# Antibody Fv variants against a DUF2442 domain-containing protein

The target is a DUF2442 domain-containing protein from Alphaproteobacteria.

Target sequence: MARHSIARATPRSDFTVAIEWSDGSTSVIDFRPDIAKGEALSHLREPAVFLHRLFVQSEGQSLAWETPSGLIDFHVDELWQRAHSKFAAE

Starting Fv, numbered sequentially along each chain: VH: QVQLQESGPGLVKPSQTLSLTCSFSGFSLSDEVNEYGWIRQPSGKGLEWLAHILAEDIKVYNPSLKSRLTISKDTSKNQVSLKITSVTAADTAVYFCAHGEINYRETRYWGQGTLVTVSS VL: DIQMTQSTSSLSASVGDRVTITCRASQSVSKSLNWYQQKPGKAVKLLIYYSSNLASGVPSRFSGSGSGTDYTLTISSLQQEDFATYFCQQYLSLPETFGQGTKLEIK

The two are predicted to dock like this:
Amino acid sequence: MARHSIARATPRSDFTVAIEWSDGSTSVIDFRPDIAKGEALSHLREPAVFLHRLFVQSEGQSLAWETPSGLIDFHVDELWQRAHSKFAAE
Amino acid sequence: QVQLQESGPGLVKPSQTLSLTCSFSGFSLSDEVNEYGWIRQPSGKGLEWLAHILAEDIKVYNPSLKSRLTISKDTSKNQVSLKITSVTAADTAVYFCAHGEINYRETRYWGQGTLVTVSS
Amino acid sequence: DIQMTQSTSSLSASVGDRVTITCRASQSVSKSLNWYQQKPGKAVKLLIYYSSNLASGVPSRFSGSGSGTDYTLTISSLQQEDFATYFCQQYLSLPETFGQGTKLEIK
């Protein structure tokens, strides 16, 4: 059912992630709103954690961070929709 | 094929600065998903993590040693370096460099290590 | 700092045996734990990452399990080439720390 997968993810210290999709296209996703909200994602506010703990899991089906409070993940469908909703909304 | 080779002085006198270099082949240091590190092992003892250098030159050090450590990378030479100031006999160890890709945990590469002895 | 303890410093076993090596963390490491193999004069080799995942090129007789504070490395049928020292490593919290190692001797 998943039509997209993550081939590569490149995090930046400004809390964005550049995603190369399985079809070769690329997107940049801004995680600043996510890490500013709530306590669950507070560890990601440290650039070293944001950069060092990021990995792609389940053969490109999710993007995840390992944090002291546990694994924090985002499913590929959510990430795809976030990357392309801005294009549609203009 | 990723390959890593440590280079160091062999022998260093107490109070001096220990300088180590790790040379890489099979990839470029400019790759933004690469991370590099230094680990040491005193004779007959366990491994001790020293430092990582990440993308955008973000550096992370072992807190117990932070005041004496400097990690750096030189992308033009495909090298990562470590300096340890004010060395003592406790710094005698085999020093390893290591490489990993932050996206994919299934591969991590270590060099064969280089022995550094601190002795008067 | 999270302390990693391998309570067994040396273990003897025969070819064909099932061997289990344990590692205990002073606090939960949430499966952010690797296992390494070290042989004299050789580069350290990653065996298991994230508690249970087999690293690239590692034989399937190696497996890992555990969560929280207690982790194990299992060799299902010991081979002659498995004579080595085995270390666990947590990478959840800085500084990253290693167990003291378990030396596996084959009779």

All structures and outcomes here are computed predictions, and none comes from an experiment.

## The VH loops and their VL neighbours

Step 1 makes VH I58->V in the starting design, which is the initial reference. The isoleucine rests against target A48 and L51, both in a helix. Predicted binding is essentially unchanged, so the reference stands. Valine reaches the same residues, suggesting that a smaller hydrophobic side chain suffices.

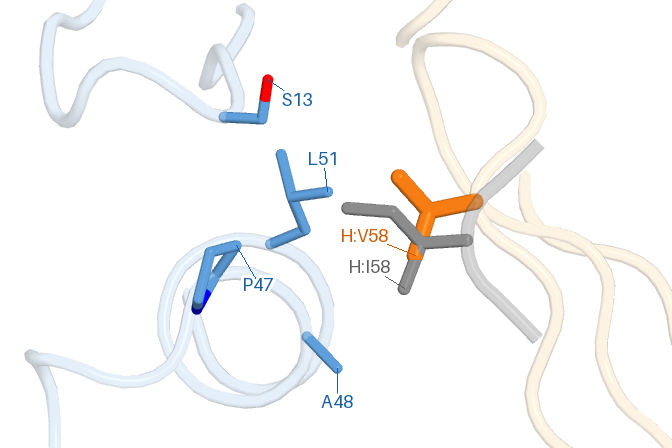
VH I58->V near target S13, P47, A48 and L51, with the old side chain gray, the new one orange and target residues blue. The close-ups each come from a single predicted structure, whose polar contacts are dashed; the description keeps to bonds found in a majority of the models.

Step 2 combines VH V33->T with VL S32->R/Y91->E/S93->I. VH V33 lies against target R8 and T10, while VL Y91 hydrogen-bonds to target R53 and E66, which the serines only graze. The variant is predicted to bind more weakly and is dropped. It has no reliable modelled pose, but repulsion between the new glutamate and target E66 could contribute.

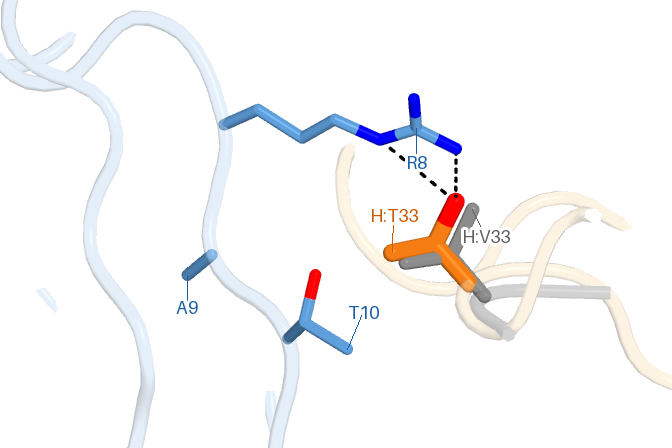
VH V33->T beside target R8, A9 and T10.

In step 3, VH E32->D shortens a side chain that touches target T10 and forms a salt bridge with target R12. Predicted affinity stays about level, and the glutamate is retained. Aspartate still meets target T10 but loses the bridge, which therefore appears dispensable.

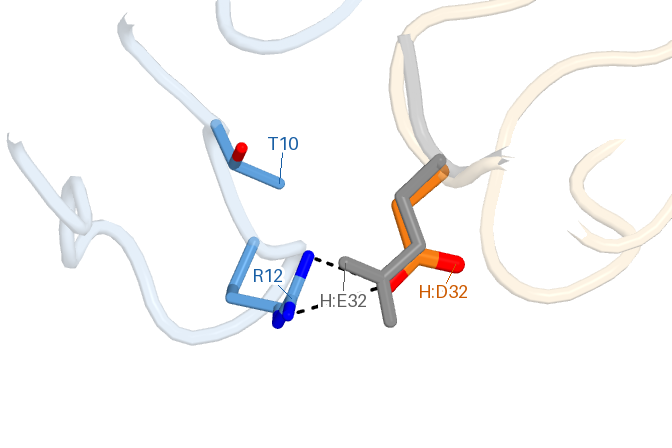
VH E32->D with target T10 and R12.

Step 4 introduces VH E32->W/N103->T/Y104->I and VL S32->N. VH N103 hydrogen-bonds to the backbone of target A9 and V56, and VH Y104 to that of target A7. VH E32 pairs with target R12, and VL S32 brushes target E66. This combination is predicted to bind far more weakly and is discarded. Its placement is uncertain. Disturbed pairing with the target's strands is plausible, though no single mutation can be blamed.

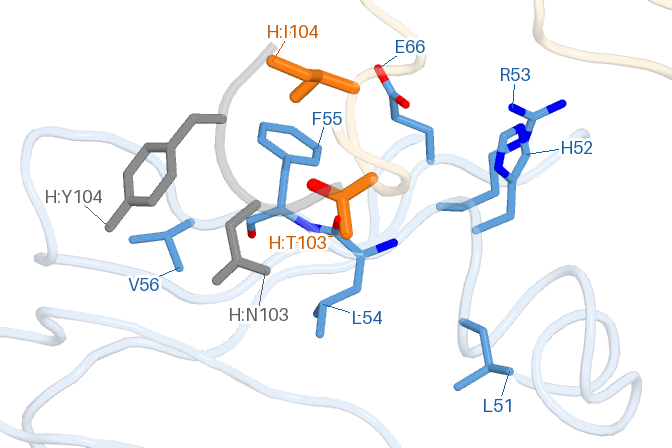
VH N103->T/Y104->I, overlaid on the reference pose, with target L51 through V56 and E66.

Step 5, VH I58->R, replaces the hydrophobic contact with target A48 and L51. The Fv is predicted to bind much more weakly, and the reference holds. No dependable pose emerges, but a long, charged side chain probably suits this nonpolar patch less than isoleucine or valine does.

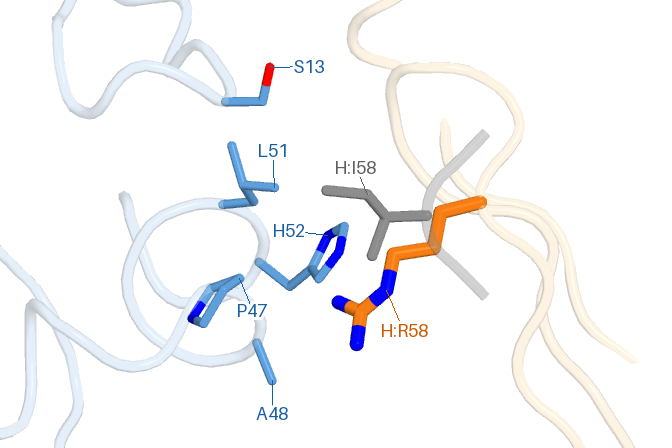
VH I58->R among target S13, P47, A48, L51 and H52.

Step 6 applies VH L29->I/E32->D/I58->E/G100->P. Only VH E32, at target T10 and R12, and VH I58, at target A48 and L51, make steady contact beforehand. Predicted to bind far more weakly, the variant is set aside. Its binding geometry is unresolved. Since VH E32->D is neutral alone, likelier causes are charge on the nonpolar patch or a proline distorting CDR-H3.

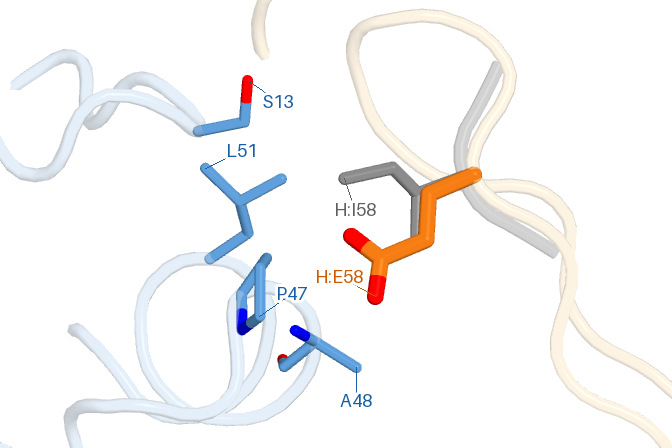
VH I58->E, superimposed on the reference pose, near target S13, P47, A48 and L51.

Step 7 joins VH E35->H/E56->H/I102->W to VL E96->Q. VH E35 and VL E96 hydrogen-bond to target H52, VH E56 does so to target S13, and VH I102 leans on target P11. The result is predicted to bind much more weakly and is not kept. The complex cannot be modelled with confidence. Altered hydrogen bonding and crowding by tryptophan are both possible explanations.

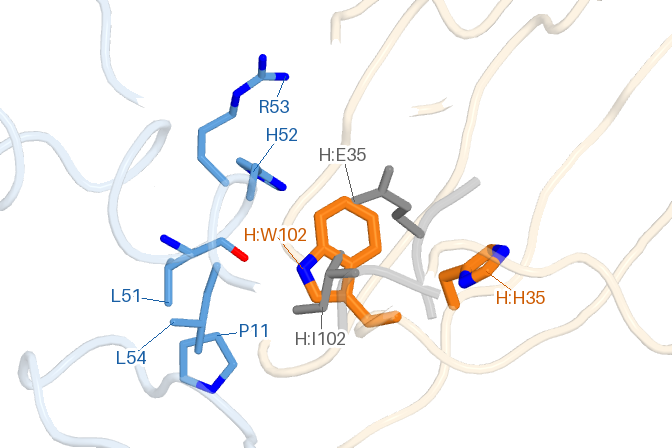
VH E35->H/I102->W with target P11 and L51 through L54.

Step 8 brings together VH I58->V/G100->A/Y104->I and VL S30->R. VH I58 covers target A48 and L51, VH G100 has no stable partner, VH Y104 bonds to the backbone of target A7, and VL S30 skims target P68. The variant is predicted to bind more tightly and becomes the reference, with all four mutations.

VL R30 now lies against target G70, and VH E56 gains a salt bridge to target R12. VH V58 keeps the helix contacts, VH A100 and I104 make no steady contact, and VH R105 loses its hydrogen bonds to the backbone of target H52 and R53. Arginine's reach or a stiffer CDR-H3 may help, but this step cannot separate the effects.

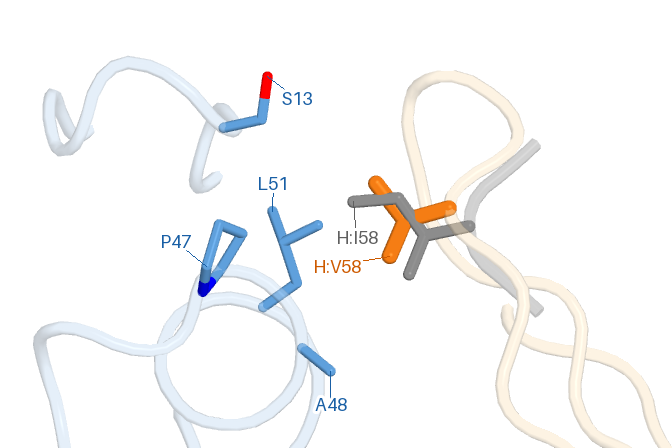
VH I58->V alongside target S13, P47, A48 and L51.

## Around target H52 and E66

Step 9 tests VH E35->T, where the glutamate touches and hydrogen-bonds to target H52. The mutant is predicted to bind more tightly and takes over as the reference. Threonine stays against target H52, which VH H52 now also presses on. Target R53 gains contact with VL Y91 and a salt bridge to VL E96, although target R12 loses its bridges to VH E32 and E56. A small, neutral side chain may let this region fit more closely.

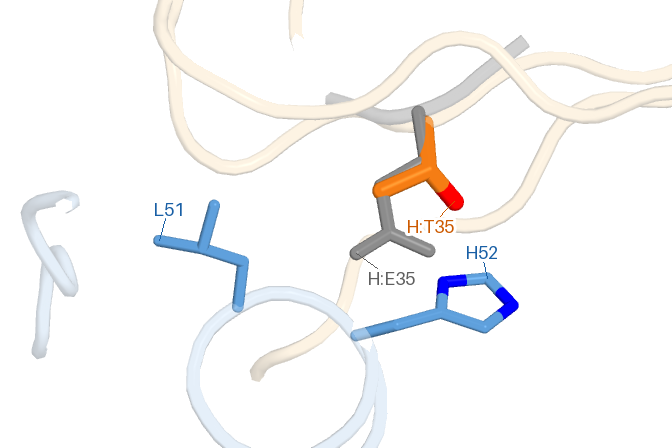
VH E35->T next to target L51 and H52.

In step 10, VH H52->R changes a histidine that sits against target H52 and hydrogen-bonds to it. The arginine variant is predicted to bind far more weakly, so histidine stays. No trustworthy pose is available, but arginine may be too long for this close-fitting spot.

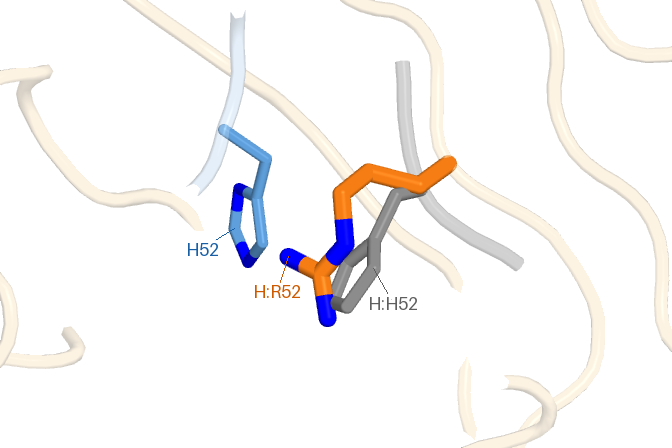
VH H52->R opposite target H52.

Step 11 makes VH T35->E/A55->P and VL R30->G/Y91->T. VH T35 contacts target H52, and VH A55 grazes target P11 and L51. VL R30 engages target S69 and G70, and VL Y91 target R53 and E66. The set is predicted to bind more weakly and is left behind. VL G30 gives up the loop contacts, VL T91 trades tyrosine's interactions for a backbone hydrogen bond to target H52, and VH E35 hardly reaches that histidine. Any of these losses could matter.

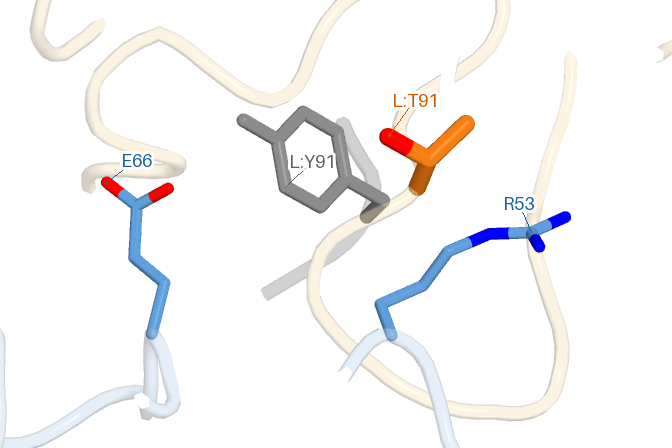
VL Y91->T with target R53 and E66.

## CDR-H1 and CDR-H2 along the target's strand and helix

Step 12, VH D31->L, replaces an aspartate that forms a salt bridge with target R8 in the current reference. The Fv is predicted to bind much more weakly, and the mutation is dropped. Leucine finds no lasting contact, and VH L54 separates from target L51. The charge pair, which leucine cannot form, seems to be an important anchor.

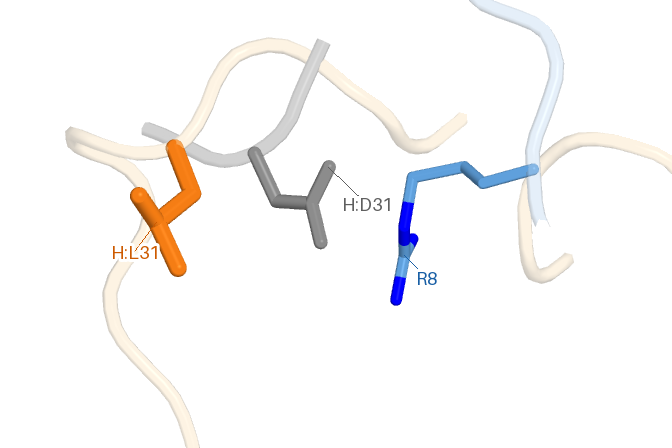
VH D31->L beside target R8.

Step 13 combines VH T35->E/A55->R/I104->Y with VL R30->F. Beforehand, VH T35 meets target H52, VH A55 lightly touches target P11 and L51, VH I104 has no steady partner, and VL R30 contacts target S69 and G70. The variant is predicted to bind far more weakly, leaving the reference in place.

VH R55 spreads over target T10, P11 and L51 but brings positive charge near target R12. VH E35 and Y104 regain their original hydrogen bonds, while VL F30 touches target P68 and G70 without bonding to target S69. Repulsion, or the reversal of step 9, may outweigh the added contacts.

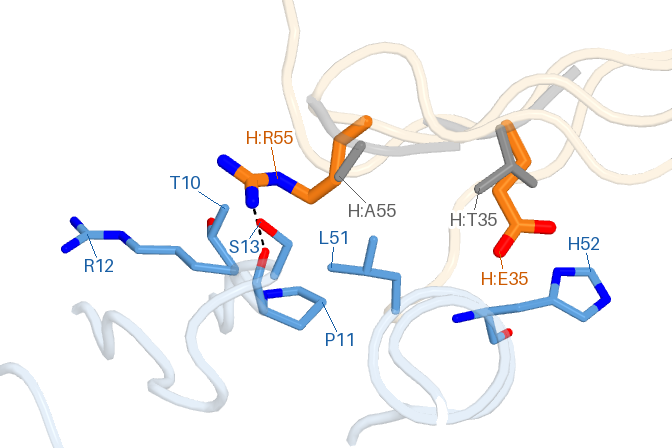
VH T35->E/A55->R with target T10 through S13, L51 and H52.

Step 14 introduces VH L54->H at a leucine nestled against target A48, L51 and H52. This Fv is predicted to bind much more weakly and is not carried forward. Of those partners, histidine retains only target L51. Its flat, polar ring probably matches the helix surface less well than an aliphatic chain.

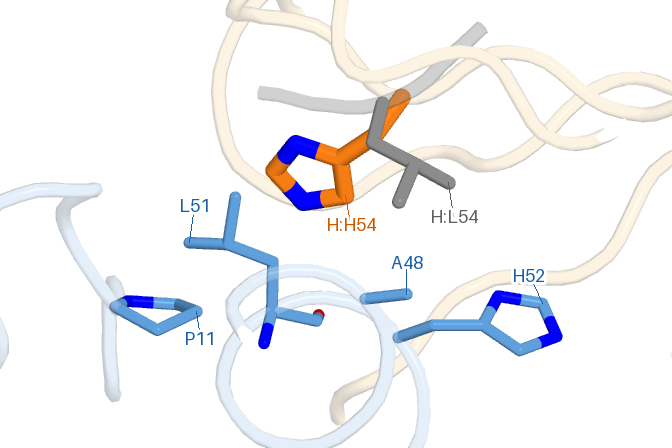
VH L54->H near target P11, A48, L51 and H52.

In step 15, VH V33->A trims the side chain lying on target R8 and T10. The mutant is predicted to bind far more weakly, so valine remains. Alanine scarcely reaches target R8, the backbone hydrogen bond between VH N103 and target V56 disappears, and VH T35 leaves target H52. Valine's bulk may help seat neighbouring parts of the interface.

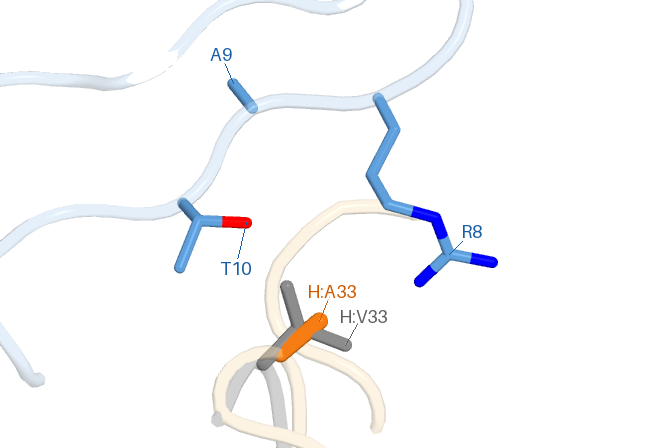
VH V33->A with target R8, A9 and T10.

Step 16 makes VH K59->P at a CDR-H2 position with no persistent target contact. The variant is predicted to bind more tightly and becomes the reference. Proline makes no steady contact either, and VH L54 loses touch with target A48, so the contacts do not explain the gain. Proline might restrain the loop in a favorable shape.

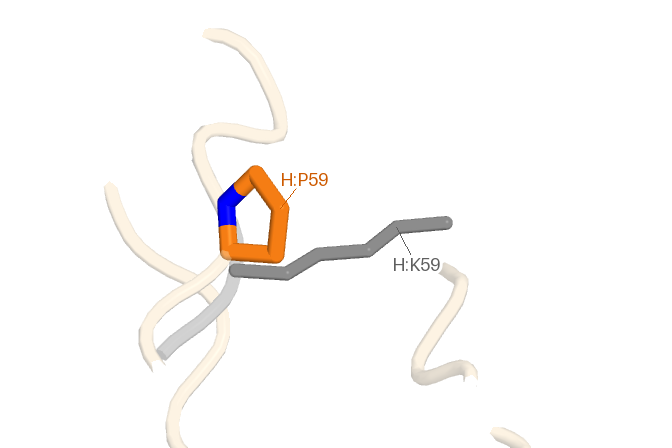
VH K59->P, with no target residue close enough to be drawn.

## The interface as a whole

The best design comes from step 16 and carries VH E35->T/I58->V/K59->P/G100->A/Y104->I and VL S30->R. It is predicted to bind far more tightly than the starting Fv, and its interface is modelled with confidence.

Its sequence: VH: QVQLQESGPGLVKPSQTLSLTCSFSGFSLSDEVNTYGWIRQPSGKGLEWLAHILAEDVPVYNPSLKSRLTISKDTSKNQVSLKITSVTAADTAVYFCAHAEINIRETRYWGQGTLVTVSS VL: DIQMTQSTSSLSASVGDRVTITCRASQSVRKSLNWYQQKPGKAVKLLIYYSSNLASGVPSRFSGSGSGTDYTLTISSLQQEDFATYFCQQYLSLPETFGQGTKLEIK

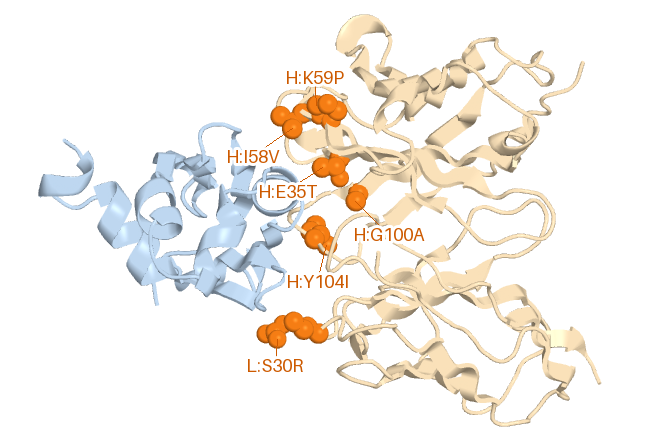
The final complex, with the target pale blue, the Fv pale orange and side chains that differ from the start as orange spheres.

Along the target's strands, the predictions favor an acid at VH 31 for target R8 and valine's bulk at VH 33 against target R8 and T10. At the target helix, they favor aliphatic side chains: leucine at VH 54 and valine or isoleucine at VH 58. Target H52 is best matched by histidine at VH 52 and a small, neutral threonine at VH 35. Proline is preferred at VH 59, just outside the contact surface.

Other features of the best model are not tested singly. VH I102 covers target P11, VH N103 pairs with the target backbone, and VL R30 hydrogen-bonds to the loop at target P68 and S69. VH R105 and VL Y91 engage target E66, and VL E96 complements target R53.

The predictions argue against arginine at VH 52 or 58, histidine at VH 54, alanine at VH 33 and leucine in place of the VH 31 acid. With less certainty, because the evidence comes from combined mutations, they also disfavor an acid at VH 58, positive charge beside target R12 and replacement of VL Y91.